A leucine marks the spot where one helix of this target ends and a short, glycine-rich loop begins. It is a greasy side chain on an exposed turn, with a second helix just beyond, and the binder studied here settles around it. The target is a DUF6415 family natural product biosynthesis protein from Streptomyces klenkii; the binder is a minibinder of 86 residues. Structures and outcomes alike are computed, not measured: plausible, but unverified.

Target sequence: MPAWPGTAVTDGGRPARQPPPRPEASTEVERAIDLILGADMSPPAETIVWSTRKLRRFITEWAPKIKGAAKELLPTDDPRGVAAGMAADEATYRVNYLGPGDGLESAFTYCRSLAGIVRELRGHQQNLRQIASDRRPGIPSSRPAPGADTSRARKPAA

Starting design: SEIAEAIENFLEALIEAVEKGRPIGYDAVEKVYDLLDSNPAKKREVIRLIAEAYVEGKEIKDPDVKRRTIRRYYPKLRRILFEVLR

Here is the predicted structure of the unmutated complex.
């Protein structure tokens, strides 16, 4: 079980940790993508509104993180990072400056545009997670079963 | 042409949206987006100018000053979009 670097792996006055993403929220975004992109006809207005809200929420939270991860993990001119950054910027633009417009048809096409860019963002997110995983060393030979928490006074230089 | 008309309609919708502090309705942008997908560098420039217009417009309280200031973006954006069209 690899721990995240720089972790707040402990408690007891330790810094607050960010909670992990909730599985329900991830499933809801995937369901919205599948429903909206797979629909042959305009869904009911309630479905469009609910889906739009979930998709916009994903973009607001994750577009900046995906762009930041691309910059951290890849050289500036790497095509994968450039594509991830462009998708993040486009998604952010759609949330910040575009809206559903008037009428059900316009709201549906707006929602479809969000679903498409979110699907693209999730692809970039998966790719970046894989890149990050490939850079991390394997798990050390078996965990130290010891409770010696390595906070151990080793103040490694590295 | 149909695309040229879409460009002019988009620009008027954009200027009105910025003046009113509202998002641009997706129906106004959709056809222009197909055009811009063919030229990612120009697409980025258009998006940057749109963002600049919203930021600048937010700083202006006088509606007449805002309108004049925001309308200066119309010819800049039009030139870029028609360059992509060609």

That leucine is the target's Leu98. In the starting model the binder's Pro23, Ile24, Tyr26, Val29 and Tyr33 all pack against it, and the backbones of Ile24 and Tyr26 hydrogen-bond with the backbone of Gly99. On the helix before the loop, the target's Tyr93 and Tyr97 meet the binder's third helix, where Lys43 forms a salt bridge with Glu90. On the helix after it, Ser106, Thr109, Tyr110 and Ser113 face the binder's second helix.

Each mutant below is compared with the working design, the best so far, and replaces it only if predicted to bind better.

## Trial 1: positions 24, 25 and 33

Consider p.Ile24Leu, p.Gly25Asp and p.Tyr33Phe together. Do they raise, lower, or preserve binding to the target?

Result: They are predicted to lower it, by a wide margin, so the starting design remains the working design. Ile24 packs on Leu98, Gly25 lightly touches Gly99 and Gly101, and Tyr33 hydrogen-bonds to Glu90. In the mutant, the model finds no dependable placement for the binder. Phenylalanine has no hydroxyl with which to keep the Glu90 bond, which may contribute, but three substitutions arrive at once and none can be singled out.

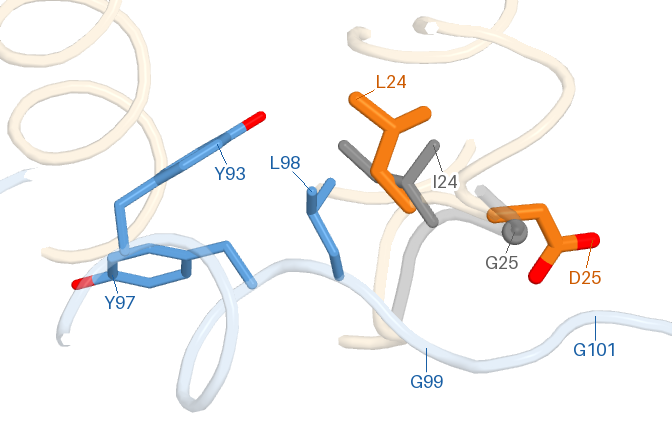
Binder substitutions p.Ile24Leu and p.Gly25Asp, with old side chains in gray, new ones in orange, and the target's Tyr93, Tyr97, Leu98, Gly99 and Gly101 in blue. These views use one predicted model apiece and draw its polar contacts as dashes; the description keeps to bonds found in a majority of the models.

## Trial 2: positions 19 and 36

State how the p.Glu19Val and p.Leu36Phe substitutions, made together, alter the interaction between the binder and the target.

Result: The interaction is predicted to be enhanced, and this mutant becomes the working design. The contacts say little about why. Position 19, on the first helix, has no steady target contact before or after. Leu36, in a loop, has none either, and Phe36 only grazes Tyr93. Meanwhile the binder's Ile50 loses its packing on that same tyrosine.

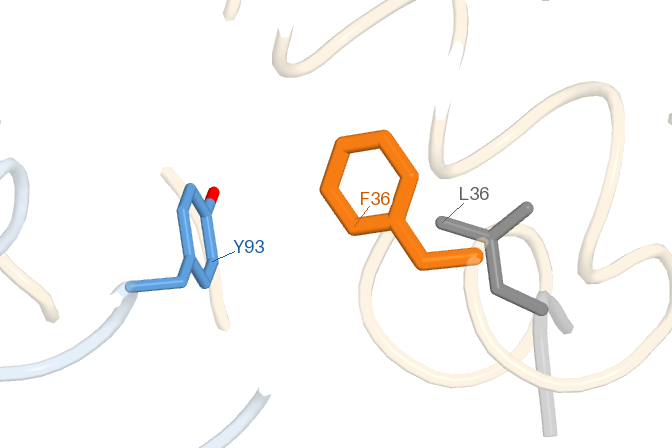
Binder substitution p.Leu36Phe beside the target's Tyr93.

## Trial 3: positions 33 and 54

If p.Tyr33Phe and p.Tyr54Asn were adopted, would they be worth keeping for binding purposes?

Result: No, predicted binding declines sharply with them, and the working design stands. Here Tyr33, on the second helix, hydrogen-bonds to Glu90 and Arg94 and packs on Arg94, while Tyr54, on the third, packs on Tyr97. The mutant has no reliable modelled pose. A likely factor is lost polar bonding, since phenylalanine cannot replace the tyrosine's hydroxyl, though the loss of Tyr54 is not separated from it.

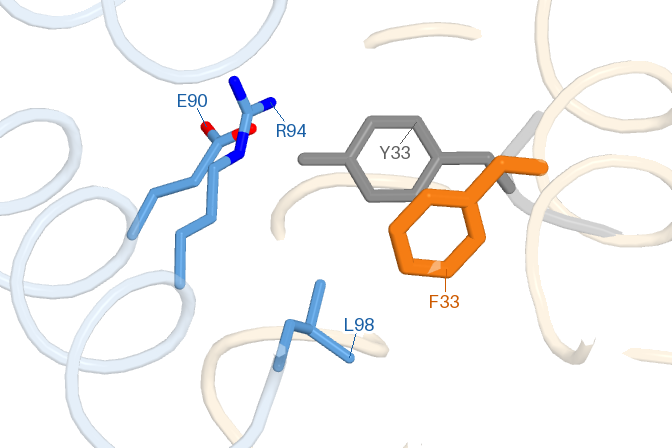
Binder substitution p.Tyr33Phe near the target's Glu90, Arg94 and Leu98.

## Trial 4: positions 6 and 25

Is the p.Ala6Val, p.Gly25Asp mutant a poorer binder of the target than the working design?

Result: Yes, a much poorer binder by prediction, and it is set aside. Ala6 sits on the first helix without a steady target contact. Gly25 lies in the loop, brushing Gly99 and Gly101. Once again the predicted docking becomes unreliable. Glycine has no side chain, so the added bulk of aspartate may crowd this close approach; the partner substitution leaves that unproven.

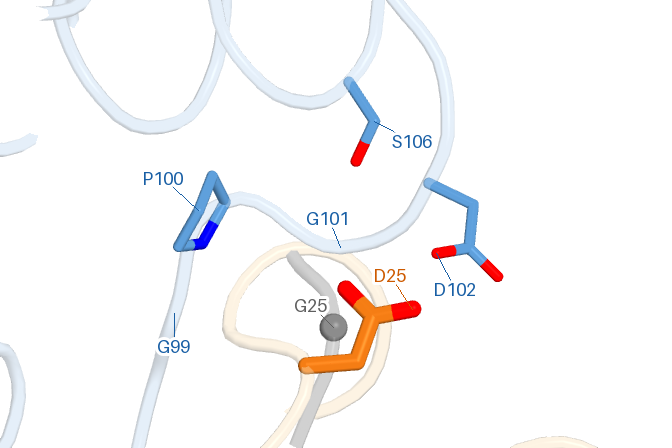
Binder substitution p.Gly25Asp, laid onto the earlier design's pose, near the target's Gly99, Pro100, Gly101, Asp102 and Ser106.

## Trial 5: positions 24, 36 and 50

Are p.Ile24Thr, p.Phe36Tyr and p.Ile50Asn something I'd regret ordering, binding-wise?

Result: Probably; binding is predicted to get far worse, and the working design is unchanged. Ile24 packs on Leu98, Phe36 barely meets Tyr93, and Ile50 packs on Tyr97. With all three replaced, no trustworthy pose emerges. Threonine and asparagine are both more polar than isoleucine, which probably suits these greasy contacts poorly, but the trial does not say which matters more.

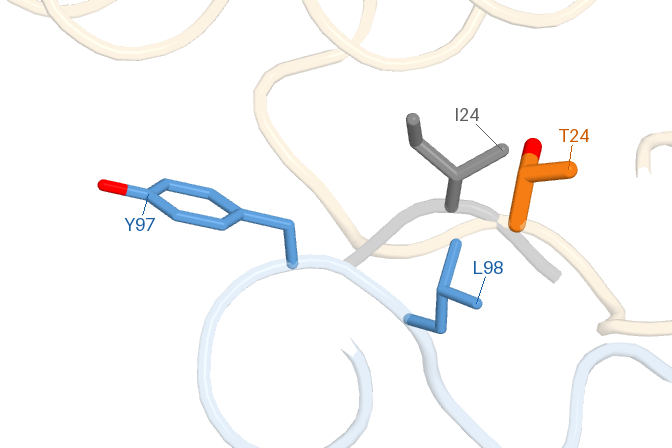
Binder substitution p.Ile24Thr near the target's Tyr97 and Leu98.

## Trial 6: positions 33, 36 and 50

Consider p.Tyr33Asp, p.Phe36Tyr and p.Ile50Val. Do they raise, lower, or preserve binding to the target?

Result: Together they are predicted to raise it, and this mutant becomes the working design. Asp33 gives up the tyrosine's hydrogen bonds to Glu90 and Arg94 but forms a salt bridge with Arg94, despite sitting near the like-charged Glu90. Tyr36 has no steady contact. Val50 packs on both Tyr93 and Tyr97, where Ile50 reached only Tyr97. Elsewhere, the binder's Glu30 now packs on Thr109, Arg44 on Met86, and Ile47 on Glu90. The new charge pairing plausibly helps, but the credit is shared.

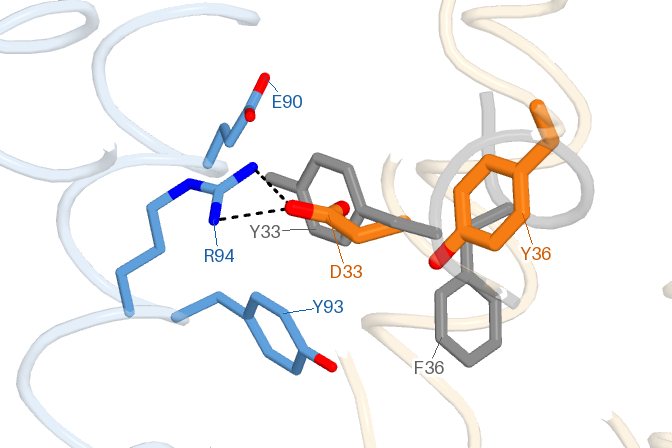
Binder substitutions p.Tyr33Asp and p.Phe36Tyr near the target's Glu90, Tyr93 and Arg94.

## Trial 7: positions 26 and 50

State how the p.Tyr26Gln and p.Val50Trp substitutions alter the interaction between the binder and the target.

Result: The interaction is predicted to be greatly diminished, so the working design holds. Tyr26, on the second helix, packs on Leu98, Thr109, Tyr110 and Ser113, bridging the loop and the helix beyond. Val50 packs on Tyr93 and Tyr97. The mutant's pose cannot be trusted. Glutamine lacks an aromatic ring to fill that broad contact, a likely cost, although the much larger tryptophan may matter as well.

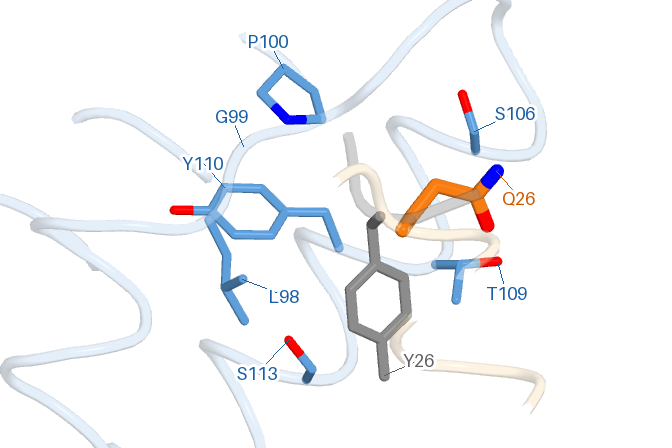
Binder substitution p.Tyr26Gln near the target's Leu98, Gly99, Pro100, Ser106, Thr109, Tyr110 and Ser113.

## Trial 8: positions 25, 40 and 44

If p.Gly25Leu, p.Pro40Trp and p.Arg44Met were adopted, would they be worth keeping for binding purposes?

Result: No, predicted binding falls steeply with them, and the working design stays. Gly25 skims Gly99 and Gly101. On the third helix, Pro40 packs on Met86, and Arg44 packs there too while forming a salt bridge with Asp89, with the target's Lys67 close by. The mutant is left without a dependable pose. Methionine carries no charge to pair with Asp89, one plausible loss among three changes.

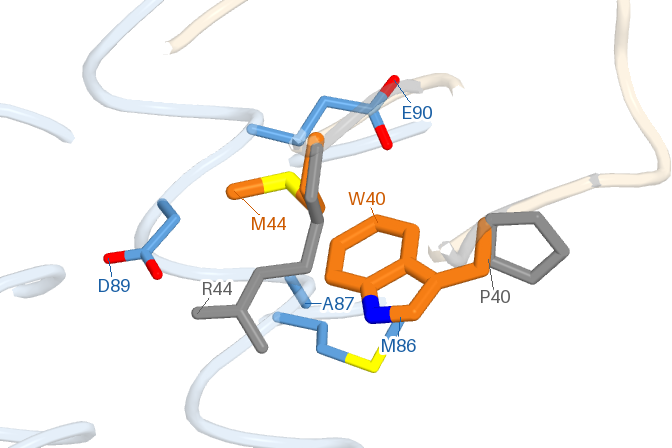
Binder substitutions p.Pro40Trp and p.Arg44Met, laid onto the earlier design's pose, near the target's Met86, Ala87, Asp89 and Glu90.

## Trial 9: positions 44 and 51

Is the p.Arg44Asp, p.Ala51Pro mutant a poorer binder of the target than the working design?

Result: Yes, far poorer by prediction, and it is not carried forward. Both positions lie on the third helix: Arg44 forms a salt bridge with Asp89 and packs on Met86, and Ala51 packs on Tyr97. The model loses confidence in how the mutant docks. Aspartate at 44 would place a negative charge where a positive one pairs with Asp89, a probable penalty, but the proline's share is unknown.

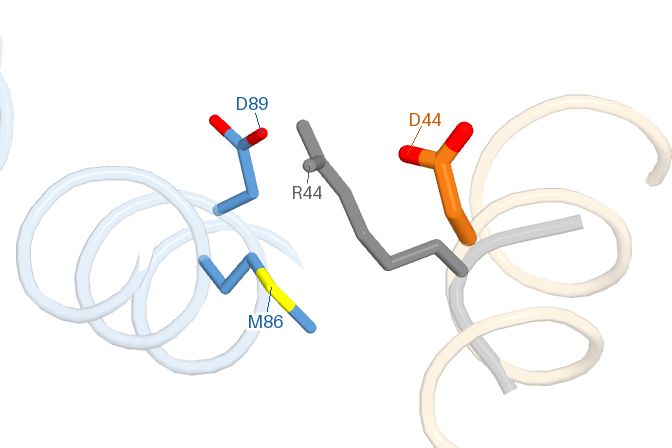
Binder substitution p.Arg44Asp, laid onto the earlier design's pose, near the target's Met86 and Asp89.

## Trial 10: positions 23, 47 and 54

Are p.Pro23Asn, p.Ile47Tyr and p.Tyr54Ile something I'd regret ordering, binding-wise?

Result: Probably; binding is predicted to get far worse, and the working design stays put. Locally the contacts look healthy. Asn23 packs on Tyr97 and Leu98, and its side chain hydrogen-bonds to the backbone of Leu98. Tyr47 still packs on Glu90 and Tyr93, and Ile54 on Tyr97. Yet the whole pose shifts, costing the Asp27 backbone its hydrogen bond to Ser106 and Val50 its packing on Tyr97. The contacts do not show which substitution is responsible.

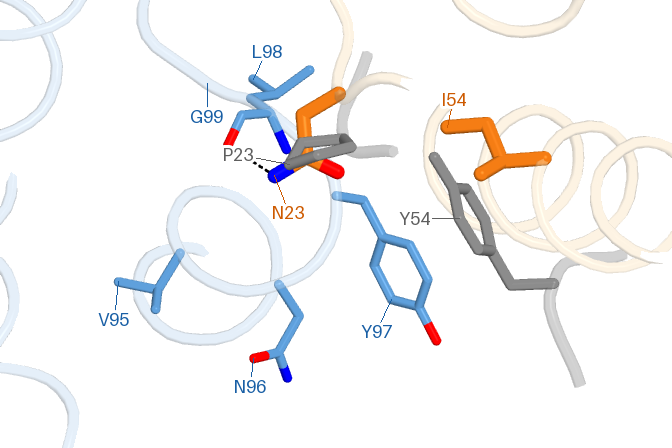
Binder substitutions p.Pro23Asn and p.Tyr54Ile near the target's Val95, Asn96, Tyr97, Leu98 and Gly99.

## Trial 11: positions 24 and 26

Consider p.Ile24Met and p.Tyr26Phe. Do they raise, lower, or preserve binding to the target?

Result: They are predicted to lower it, so the working design is kept. The contacts offer no explanation. Met24 still packs on Leu98 and keeps its backbone bonds with Tyr97 and Gly99. Phe26 still packs on Leu98, Thr109, Tyr110 and Ser113 and keeps its backbone bond with Gly99.

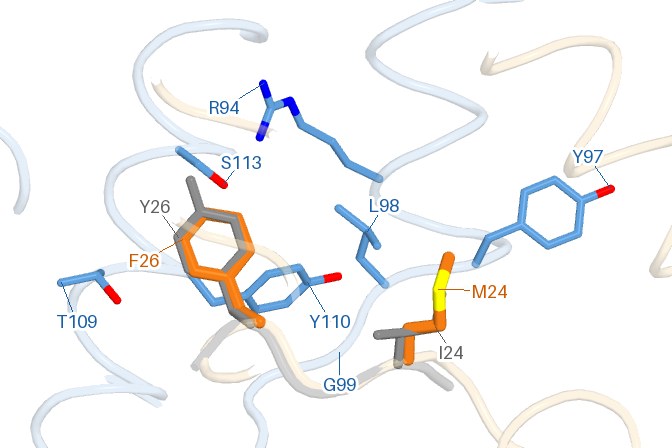
Binder substitutions p.Ile24Met and p.Tyr26Phe near the target's Arg94, Tyr97, Leu98, Gly99, Thr109, Tyr110 and Ser113.

## Trial 12: positions 24 and 40

State how the p.Ile24Leu and p.Pro40Arg substitutions alter the interaction between the binder and the target.

Result: The interaction is predicted to be enhanced, and this mutant becomes the working design. Leu24 reproduces the isoleucine's contacts: packing on Leu98 and backbone bonds with Tyr97 and Gly99. Arg40 still packs on Met86, as the proline does, and adds salt bridges with Glu90 and Glu120. That added charge pairing is the likelier source of the gain, though the two changes are not tested apart.

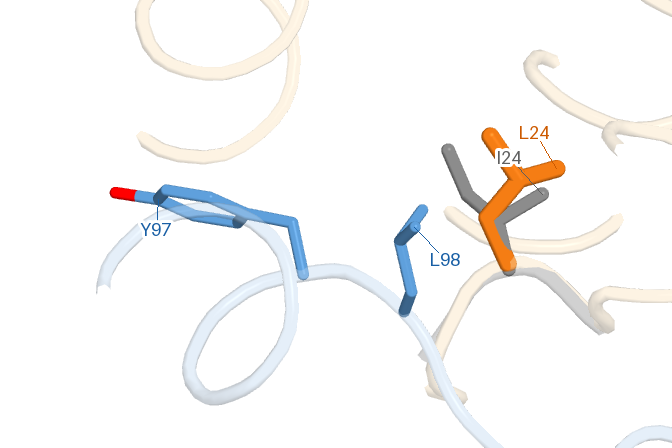
Binder substitution p.Ile24Leu near the target's Tyr97 and Leu98.

## Trial 13: positions 16, 47 and 85

If p.Glu16Ser, p.Ile47Leu and p.Leu85Ile were adopted, would they be worth keeping for binding purposes?

Result: No, predicted binding drops heavily with them, and the working design remains. Positions 16 and 85 have no steady target contact in either version. Leu47 keeps Tyr93, gives up Glu90 and reaches Leu98, while Tyr26 loses its own packing on Leu98. Lys43 also loses its salt bridge with Glu90, and that missing charge pair probably accounts for part of the drop.

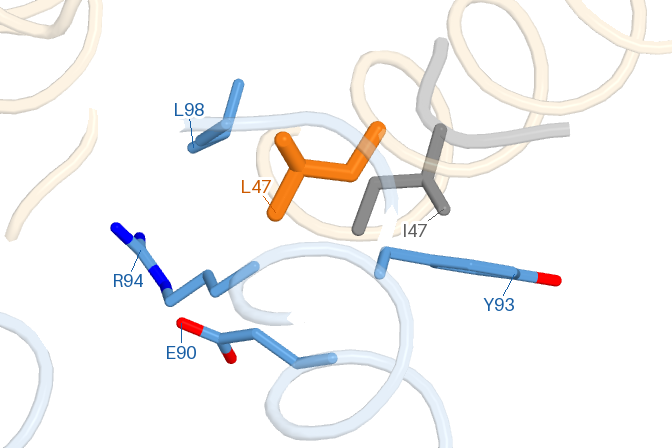
Binder substitution p.Ile47Leu near the target's Glu90, Tyr93, Arg94 and Leu98.

## Trial 14: positions 26 and 40

Is the p.Tyr26Asp, p.Arg40Asp mutant a poorer binder of the target than the working design?

Result: Yes, a far poorer binder by prediction, and the working design stands. Tyr26 covers Leu98, Thr109, Tyr110 and Ser113; Arg40 packs on Met86 and forms salt bridges with Glu90 and Glu120. The mutant yields no convincing pose. Aspartate at 40 would set negative charge against those two glutamates, a likely handicap, but losing the aromatic ring at 26 could be as costly.

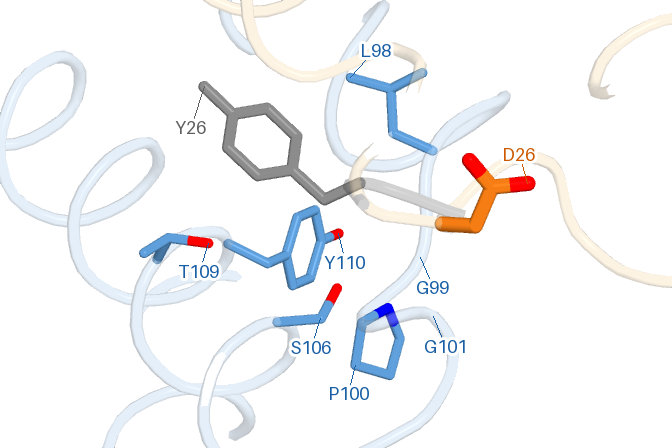
Binder substitution p.Tyr26Asp, laid onto the earlier design's pose, near the target's Leu98, Gly99, Pro100, Gly101, Ser106, Thr109 and Tyr110.

## Trial 15: positions 3 and 47

Are p.Ile3Gln and p.Ile47Leu something I'd regret ordering, binding-wise?

Result: Probably; binding is predicted to get worse, and the working design is retained. Position 3 has no steady target contact before or after. Leu47 keeps Glu90 and Tyr93 and adds Arg94 and Leu98, while Arg48 and Ala51 gain packing on Tyr93. Against that, Tyr26 loses Leu98 and Val50 loses Tyr93. More contacts at one position do not offset the decline, and the contacts alone do not settle why.

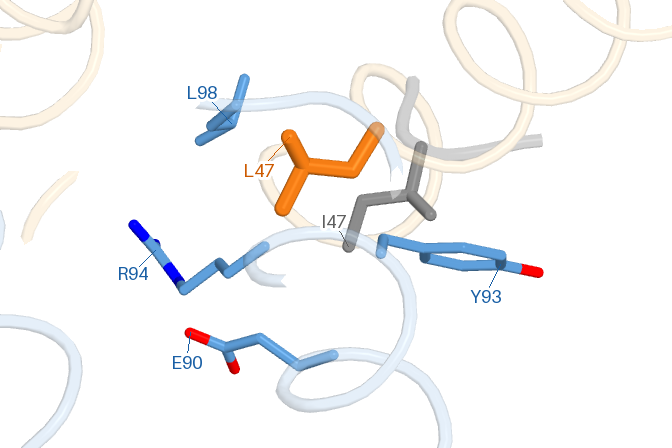
Binder substitution p.Ile47Leu near the target's Glu90, Tyr93, Arg94 and Leu98.

## What this target wants from a binder

The best design overall is the mutant from trial 12, predicted to bind far better than the starting design. It carries p.Glu19Val, p.Ile24Leu, p.Tyr33Asp, p.Leu36Tyr, p.Pro40Arg and p.Ile50Val.

Final design: SEIAEAIENFLEALIEAVVKGRPLGYDAVEKVDDLYDSNRAKKREVIRLVAEAYVEGKEIKDPDVKRRTIRRYYPKLRRILFEVLR

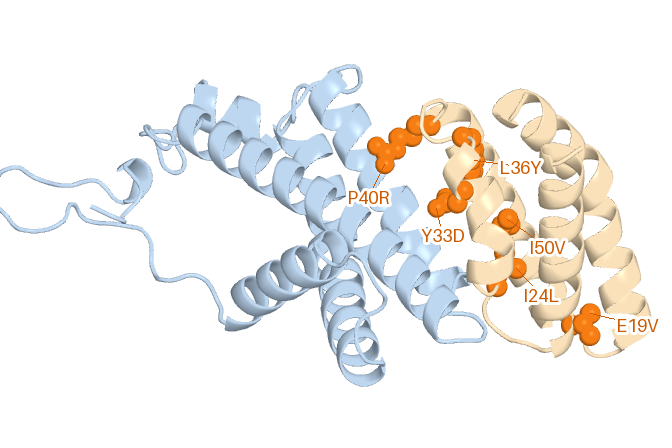
The whole final complex, with the target in pale blue, the binder in pale orange, and the side chains that differ from the start as orange spheres.

Around Leu98, the predictions favor a greasy residue at binder position 24, with leucine or isoleucine the safest choices, and tyrosine at 26. Glutamine, aspartate and even phenylalanine at 26 all appear in weaker mutants, though always alongside other changes. Glycine looks best kept at 25: aspartate and leucine there both accompany steep losses. Proline at 23 also seems worth keeping, since asparagine's extra hydrogen bond does not rescue its mutant.

Toward the charged face, the predictions favor matching the target's charges: aspartate at 33 for Arg94, arginine at 40 for Glu90 and Glu120, and lysine at 43 for Glu90. Arginine at 44 is best left alone, as methionine and aspartate both come with large losses. Negative charge at 40 or 44 looks especially unwise.

Against Tyr93 and Tyr97, the predictions favor compact, greasy residues: isoleucine at 47, valine at 50 and alanine at 51, with tyrosine at 54. Leucine at 47 appears in two weaker mutants, and asparagine or tryptophan at 50 in two much weaker ones. Because every trial combines substitutions, these are leanings rather than rules for any single residue.